Shaping an antibody against the exodeoxyribonuclease 7 small subunit

The starting design is an antibody Fv with no well-defined position on its target, the exodeoxyribonuclease 7 small subunit from the Terrabacteria group. Nothing here has been made or tested; all structures and outcomes are computed.

Target: MDLSDLTDLTFEQALAELRQIVTLLESGNGELDEHLARYERGVLLARYCTNLLDRAELRIRELTPEGEEIDFTGPLDSRS

Starting design: VH: QITLKESGPTLVKPTQTLTLTCTFSGFSLSGLFAVVSWIRQPPGKALEWLASIVPINFKVYNPSLKSRLTVTKDTSKNQVVLTMTNMDPVDTATYYCARGDLGLPDYWGQGTLVTVSS VL: DIQMTQSPSSLSTSVGDRVTITCRASQDIYFFLAWYQQKPGKAPKLLIYDGSRLASGVASRFSGSGSGTDFTFTISSLQPEDVATYFCQQYAGFQFTFGQGTKLEIK

Structure prediction before any mutation:
């Protein structure tokens, strides 16, 4: 399996691809080998997304003087 | 608490089929990313991944052993079963089942030593 | 198939010494690398994941670094209870592969 493009994805792109993979797997369509490859990529995309979220959470805690957690209620890029 | 325990025969004759059961608690195979894997370790040698099973009934096998392996699950009993055909003395190893989210096995059973000899 | 080359194969050193173990992957595995400790007769114990993140309950003298193909595991000050075999493992796909291990002893 080629992982060369995984880290080029933004969080939103990775999540969008992950949602597509889940939809395809739930439909049950396609060849067994193709479904297995998609599931494997889905697991790696989920791991990548989790890693990006963990890094973002750590960075926010470092910027808060008391180390307080801040709730996110929407896309960060929608406010600047 | 997440636990896993391997059970099955400890002595198998060459050509026989090995069946091992992994009984687990503290997690469910209903989550998309809860992966149970079988991994073996011959005495004094490196760990070798055998197979993995996921909640949606996909099974992934080590390509070099795929023709000899079958993994199944029984979610009502919290069990995963490994079957390995045509056992040979080189298959003597400690067999582990392990659980991990997103492909990283972070909870391991204690292992069961399976000896293959006449 | 992703090959993991681990070195050294064995290491004998003194309590309090710094220990360094390396793993090299045959292709880019990004950060999908873990380090395990295994004592005789026991299952592997996860110490480090994602190349550098310390697993829960693991002593801070253990650390990991690297990404891509070259990874390093360090024990900052060796303790008697650290006598074990250490393995790296890649999980950049479901075909997990493991390093051959480094047997660590105290002289």
């Amino acid at each position: 399996m080629d992982l060369s493009d995984l880290t080029d994805l933004t969080f939103e792109q990775a999540l969008a691809e992950l949602r597509q993979i889940v939809t395809l797997l739930e439909s049950g369509n396609g060849e067994l080998d193709e479904h297995l490859a998609r599931y494997e990529r889905g697991v790696l995309l989920a791991r990548y997304c989790t890693n990006l979220l963990d890094r973002a959470e750590l960075r926010i805690r470092e910027l808060t003087p008391e180390g307080e957690e801040i709730d996110f209620t929407g896309p960060l890029d929608s406010r600047s | 608490q997440i636990t896993l325990k391997e059970s099955g025969p400890t002595l198998v004759k060459p050509t026989q089929t090995l069946t091992l059961t992994c009984t687990f608690s503290g997690f469910s195979l209903s989550g998309l990313f809860a992966v149970v894997s079988w991994i073996r370790q011959p005495p004094g040698k490196a760990l070798e991944w055998l197979a993995s099973i996921v909640p949606i009934n996909f099974k992934v096998y080590n390509p070099s052993l795929k023709s000899r392996l079958t993994v199944t699950k029984d979610t009502s009993k919290n069990q995963v079963v490994l079957t390995m055909t045509n056992m040979d003395p080189v298959d003597t190893a400690t067999y582990y089942c392990a659980r991990g989210d997103l492909g990283l096995p972070d909870y391991w059973g204690q292992g069961t030593l399976v000896t293959v000899s006449s | 198939d992703i090959q993991m080359t681990q070195s050294p194969s064995s290491l004998s050193t003194s309590v309090g010494d710094r220990v360094t173990i390396t793993c090299r992957a045959s292709q880019d595995i990004y950060f999908f690398l873990a380090w395990y400790q295994q004592k005789p007769g026991k299952a592997p114990k996860l110490l480090i994941y994602d190349g550098s993140r310390l697993a829960s309950g693991v002593a801070s003298r253990f650390s990991g670094s690297g990404s891509g193909t070259d990874f390093t595991f360090t024990i900052s000050s060796l303790q008697p209870e650290d006598v074990a075999t250490y393995f790296c493992q890649q999980y950049a796909g479901f075909q997990f592969t493991f390093g051959q291990g480094t047997k660590l002893e105290i002289k």

Binder residues are labelled heavy or light and numbered sequentially along each chain. Each variant is compared with the template, the best design so far, and only improvements carry forward.

Problem: What are leucine in place of heavy Phe33 and aspartate in place of heavy Leu102 likely to do to binding?

Solution: Likely diminish it. Neither design docks convincingly, so contacts cannot explain the decline.

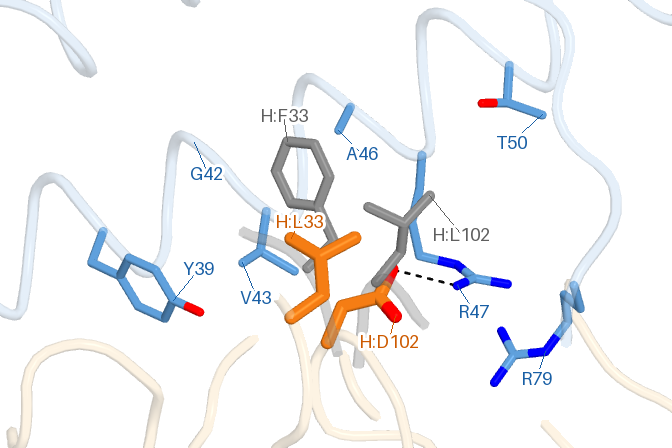
Heavy Leu33 and Asp102 near target Tyr39 and Arg47, with old side chains gray, new ones orange and target residues blue. Each close-up shows one of several predicted models, with close polar atoms joined by dashes; only those that persist from model to model count as bonds in the text.

Problem: How would phenylalanine in place of heavy Ile56 and valine in place of light Phe32 change engagement?

Solution: They strengthen predicted engagement, and this variant becomes the template. A defined pose emerges, with heavy Phe56 against target Leu25 and Glu26, and light Val32 against target Leu44. Both cover nonpolar helix surface, so either could contribute.

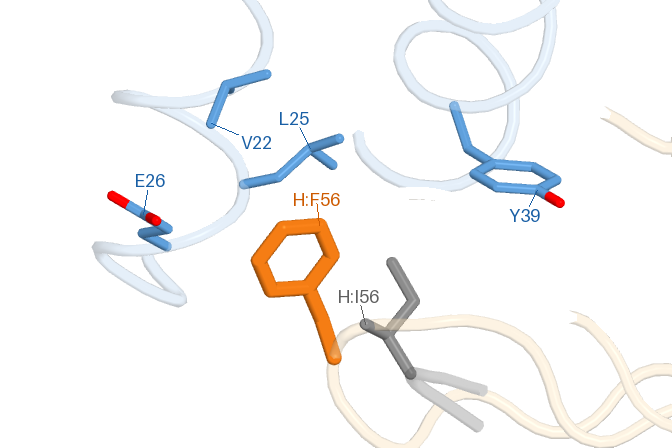
Phenylalanine in place of heavy Ile56, near target Leu25 and Glu26.

Problem: Can isoleucine in place of heavy Leu32 and arginine in place of heavy Leu104 be regarded as beneficial?

Solution: No, they are predicted to be highly detrimental. The leucines only graze target Val22 and Arg47, respectively, yet the pose is lost. A new positive charge near that target arginine may be responsible.

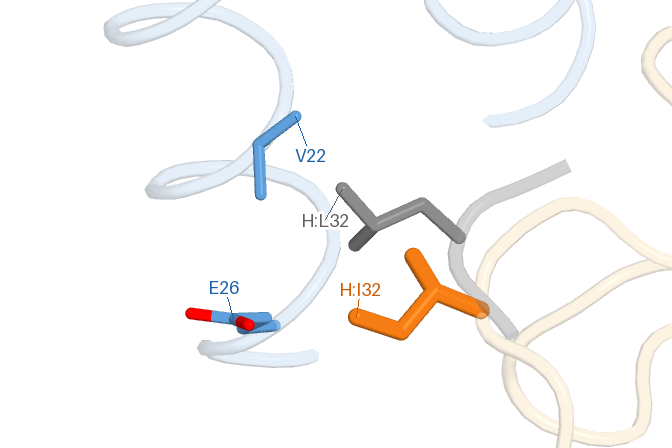
Isoleucine in place of heavy Leu32, overlaid on the template's pose near target Val22 and Glu26.

Problem: True or false: with leucine in place of heavy Phe56 and asparagine in place of light Gly93, the binder no longer binds as well as the template.

Solution: False; predicted binding is about equal. Heavy Leu56 keeps target Leu25 but gives up Glu26, while light Asn93, like the glycine, just brushes target Glu40. The ring appears dispensable here.

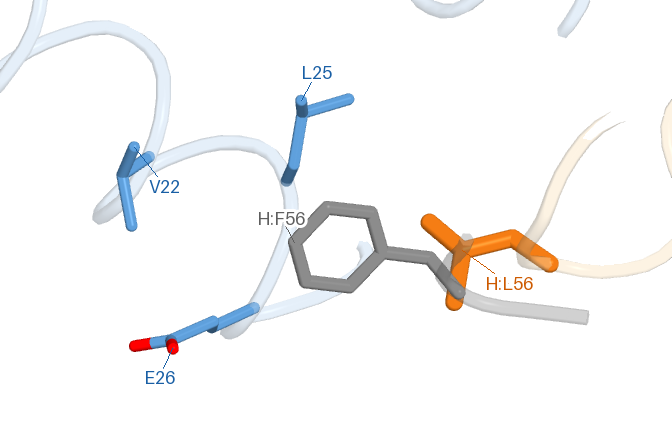
Leucine in place of heavy Phe56, near target Leu25 and Glu26.

Problem: Should I expect isoleucine in place of heavy Leu104 and tryptophan in place of light Asp50 to boost binding?

Solution: No, expect a steep decline. Light Asp50 forms a salt bridge with target Arg47 that bulky, uncharged tryptophan cannot supply. This may explain why docking becomes uncertain, though both mutations could contribute.

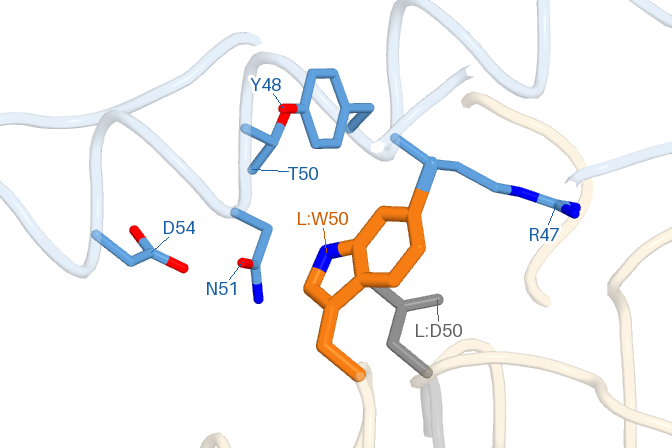
Tryptophan in place of light Asp50, near target Arg47 and Asn51.

Problem: Are histidine in place of heavy Val54 and methionine in place of heavy Leu102 harmful or helpful to the complex?

Solution: Harmful, as modelled. In the template, heavy Val54 skims target Tyr39, while heavy Leu102 rests on target Ala46 and Arg47, with a backbone hydrogen bond to the latter. The variant has no reliable pose to show which mutation is responsible.

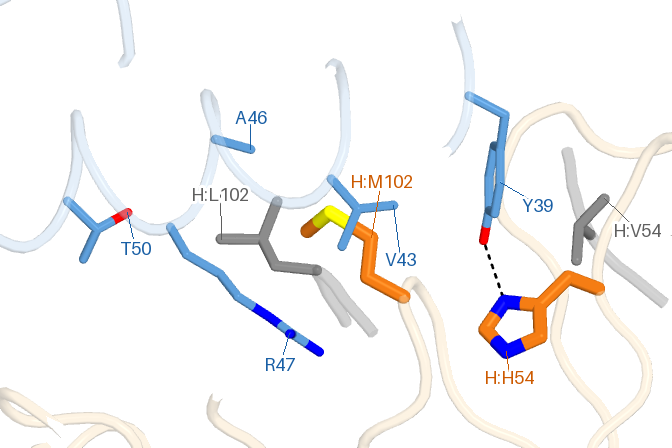
Heavy His54 and Met102 near target Tyr39, Ala46 and Arg47.

Problem: What are tryptophan in place of heavy Val54 and threonine in place of heavy Leu102 likely to do to binding?

Solution: Likely diminish it greatly. The pose again becomes uncertain. Tryptophan may crowd target Tyr39, and small, polar threonine may cover target Ala46 and Arg47 less well than leucine.

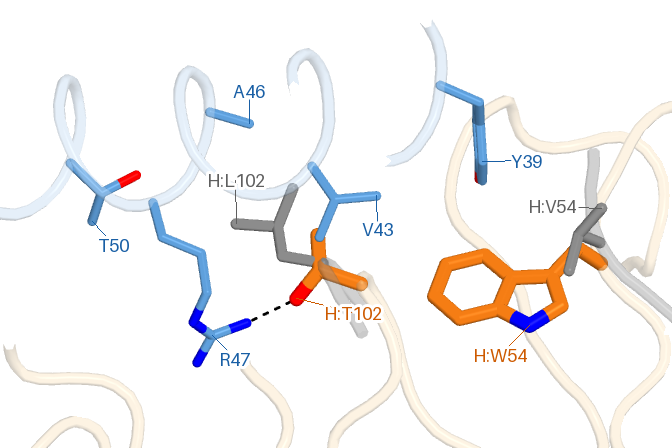
Heavy Trp54 and Thr102 near target Tyr39, Ala46 and Arg47.

Problem: How would phenylalanine in place of light Tyr91 and leucine in place of light Phe94 change engagement?

Solution: Predicted engagement hardly changes. Light Phe91 still lies against target Arg47, suggesting the hydroxyl is unnecessary. Light Leu94 trades target Leu36 for Tyr39 and keeps the packing and backbone hydrogen bond with Glu40. Elsewhere, light Arg53 loses its hydrogen bond to target Asn51.

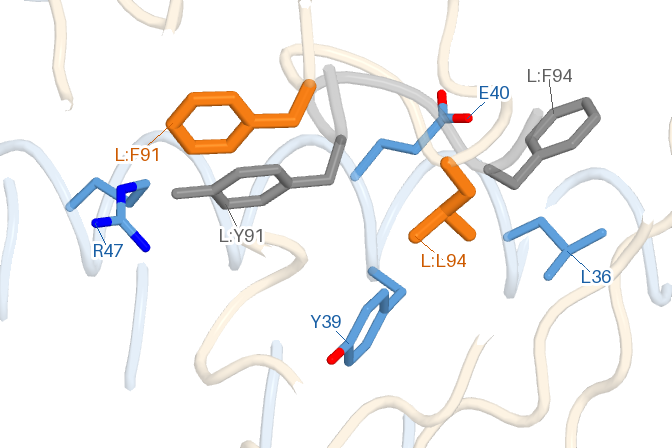
Light Phe91 and Leu94 near target Tyr39, Glu40 and Arg47.

Problem: Can tyrosine in place of heavy Phe33 and leucine in place of light Phe31 be regarded as beneficial?

Solution: No, their predicted effect is negligible. The pose shifts: heavy Tyr33 lets go of target Tyr39, Val43 and Ala46, and light Leu31 leaves target Leu6, Arg47 and Tyr48 to graze Asn51. New packing may compensate, including light Asp28 on target Leu3 and light Tyr30 on target Tyr48.

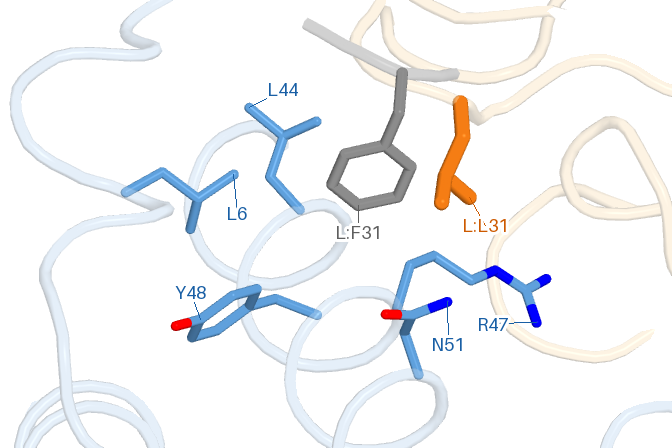
Leucine in place of light Phe31, near target Leu6, Tyr48 and Asn51.

Problem: True or false: with histidine in place of light Tyr49 and leucine in place of light Asp50, the binder falls behind the template.

Solution: True, predicted binding is far weaker, with no clear pose. Light Tyr49 scarcely reaches target Arg47, so losing the aspartate's salt bridge to that residue is the likelier cause.

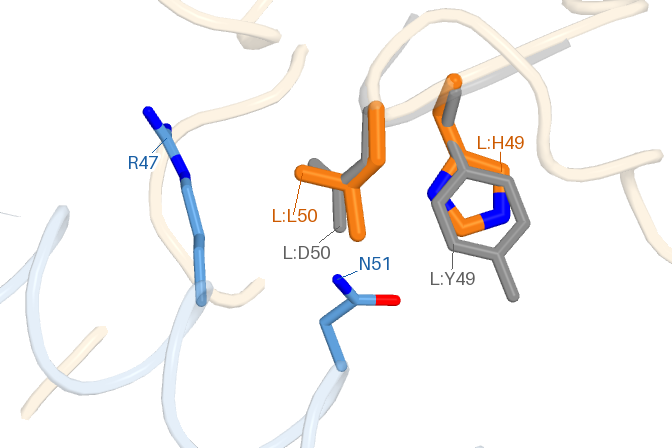
Light His49 and Leu50 near target Arg47 and Asn51.

Problem: Should I expect aspartate in place of heavy Pro55 and serine in place of light Gly93 to boost binding?

Solution: Yes, a boost is likely, and both join the template. As before, the heavy position meets target Tyr39 and the light one brushes target Glu40. Heavy Phe58 gains target Tyr39 while heavy Phe56 loses target Leu25. Removing proline may let the loop resettle, but the contacts offer no clear explanation.

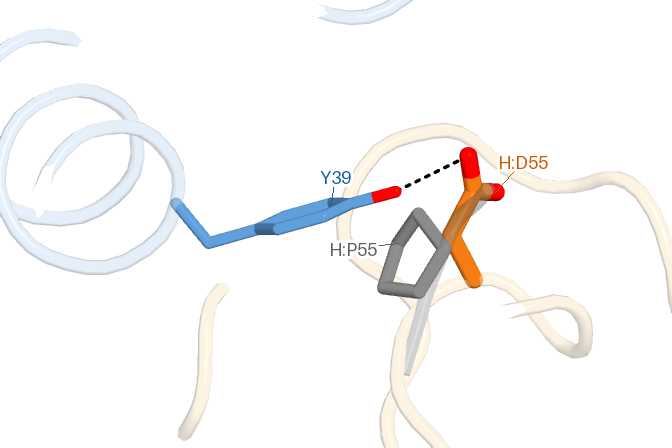
Aspartate in place of heavy Pro55, near target Tyr39.

Problem: Are methionine in place of heavy Phe33 and histidine in place of light Asp50 harmful or helpful?

Solution: Very harmful, by prediction, and the binder finds no settled position. It loses both the ring lying across target Leu18, Tyr39, Gly42 and Val43 and the charge paired with target Arg47. Either loss could matter.

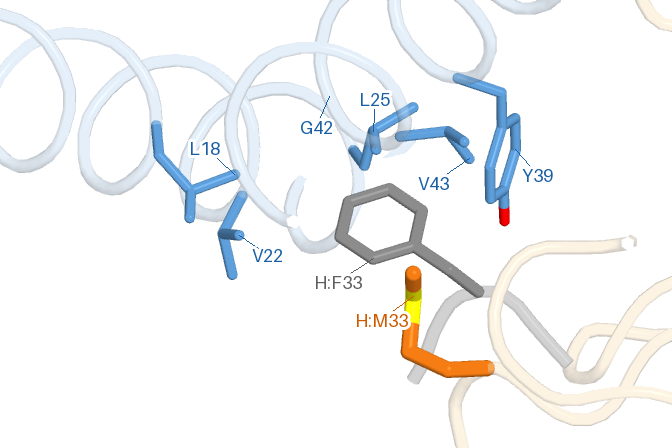
Methionine in place of heavy Phe33, overlaid on the template's pose near target Leu18, Tyr39 and Val43.

Problem: What is leucine in place of both heavy Phe33 and light Phe31 likely to do to binding?

Solution: Likely diminish it sharply. Without the rings on target Tyr39 and Tyr48, no dependable pose remains. An earlier template tolerates light Leu31 alongside heavy Tyr33, hinting that an aromatic matters at heavy position 33.

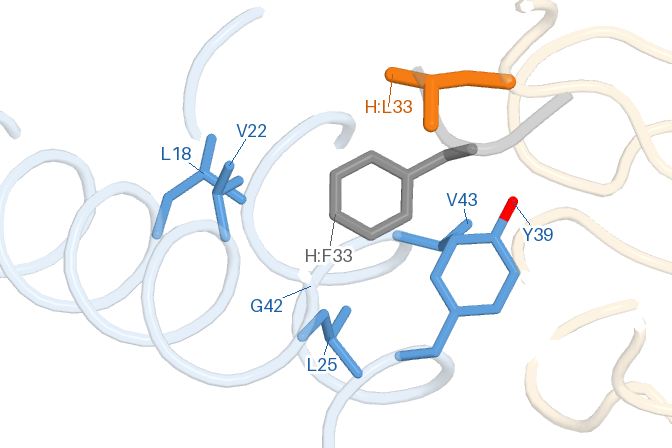
Leucine in place of heavy Phe33, near target Tyr39, Gly42 and Val43.

Problem: How would isoleucine in place of light Tyr30 and asparagine in place of light Phe31 change engagement?

Solution: They greatly weaken predicted engagement, leaving the pose unresolved. Light Tyr30 hydrogen-bonds to the backbone of target Met1 and covers target Met1 through Leu3, Leu6 and Leu44. Light Phe31 covers target Leu6, Arg47 and Tyr48. The smaller replacements probably cannot span this patch.

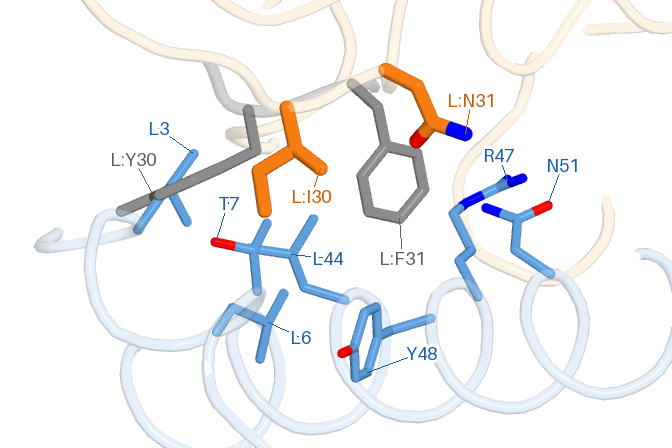
Light Ile30 and Asn31 near target Leu3, Leu6 and Tyr48.

Problem: Can methionine in place of both heavy Phe58 and heavy Leu102 be regarded as beneficial?

Solution: Yes, a benefit is predicted, and both carry forward. Heavy Met58 retains target Leu32, His35, Leu36 and Tyr39, and heavy Met102 retains target Ala46 and Arg47. Their flexibility may help other residues settle: heavy Phe33 gains a backbone hydrogen bond to target Tyr39 and heavy Phe56 gains target Val22 and Leu25, although light Phe94 leaves target Tyr39.

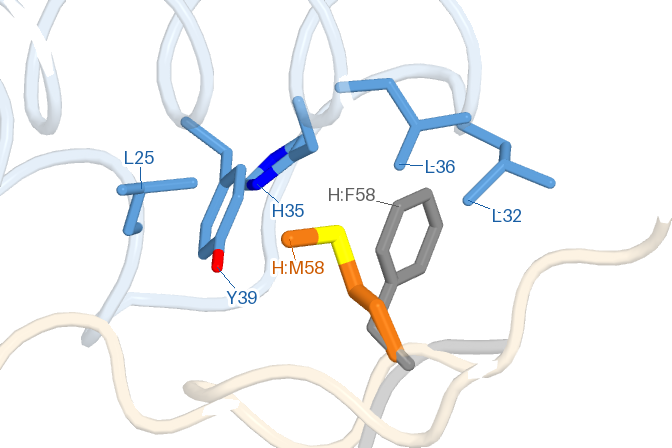
Methionine in place of heavy Phe58, near target Leu32, His35, Leu36 and Tyr39.

Problem: True or false: with leucine in place of heavy Met102 and isoleucine in place of light Tyr30, the binder holds the target less well.

Solution: True, predicted binding declines. Light Ile30 keeps target Leu3 and adds Thr7, but loses Ser4, Leu6, Leu44 and the tyrosine's hydrogen bonds to the target backbone. Heavy Leu102 preserves the methionine's contacts, which points toward the missing tyrosine, though other heavy contacts also rearrange.

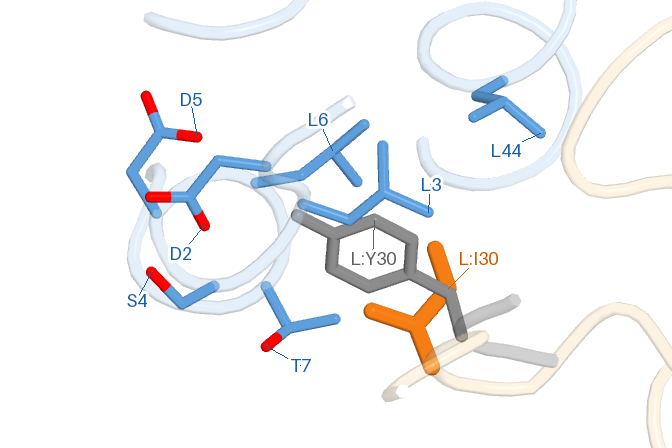
Isoleucine in place of light Tyr30, near target Leu3, Ser4 and Thr7.

The best design carries heavy Asp55, Phe56, Met58 and Met102 with light Val32 and Ser93. It is predicted to bind far better than the start, with moderate confidence in its interface.

Final design: VH: QITLKESGPTLVKPTQTLTLTCTFSGFSLSGLFAVVSWIRQPPGKALEWLASIVDFNMKVYNPSLKSRLTVTKDTSKNQVVLTMTNMDPVDTATYYCARGDMGLPDYWGQGTLVTVSS VL: DIQMTQSPSSLSTSVGDRVTITCRASQDIYFVLAWYQQKPGKAPKLLIYDGSRLASGVASRFSGSGSGTDFTFTISSLQPEDVATYFCQQYASFQFTFGQGTKLEIK

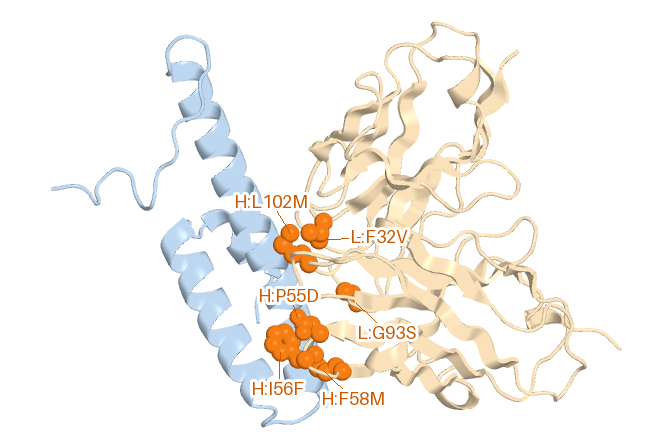
The final complex, with the target pale blue, the binder pale orange and side chains changed from the start as orange spheres.

The predictions favor a binder that surrounds target Arg47, with a negative charge at light 50, an aromatic at light 91 and a long nonpolar side chain at heavy 102. They also favor a ring at heavy 33 near target Gly42, tyrosine at light 30 for the target's amino terminus, and hydrophobic side chains at heavy 56 and 58 and light 31, 32 and 94. Light Arg53 adds a salt bridge to target Asp54, and light Ser93 a hydrogen bond to target Glu40.

They disfavor removing the charge of light Asp50, losing the rings at heavy 33 or light 30, and placing bulky rings at heavy 54 or arginine at heavy 104. Because the mutations come in pairs, each single-position preference remains an inference.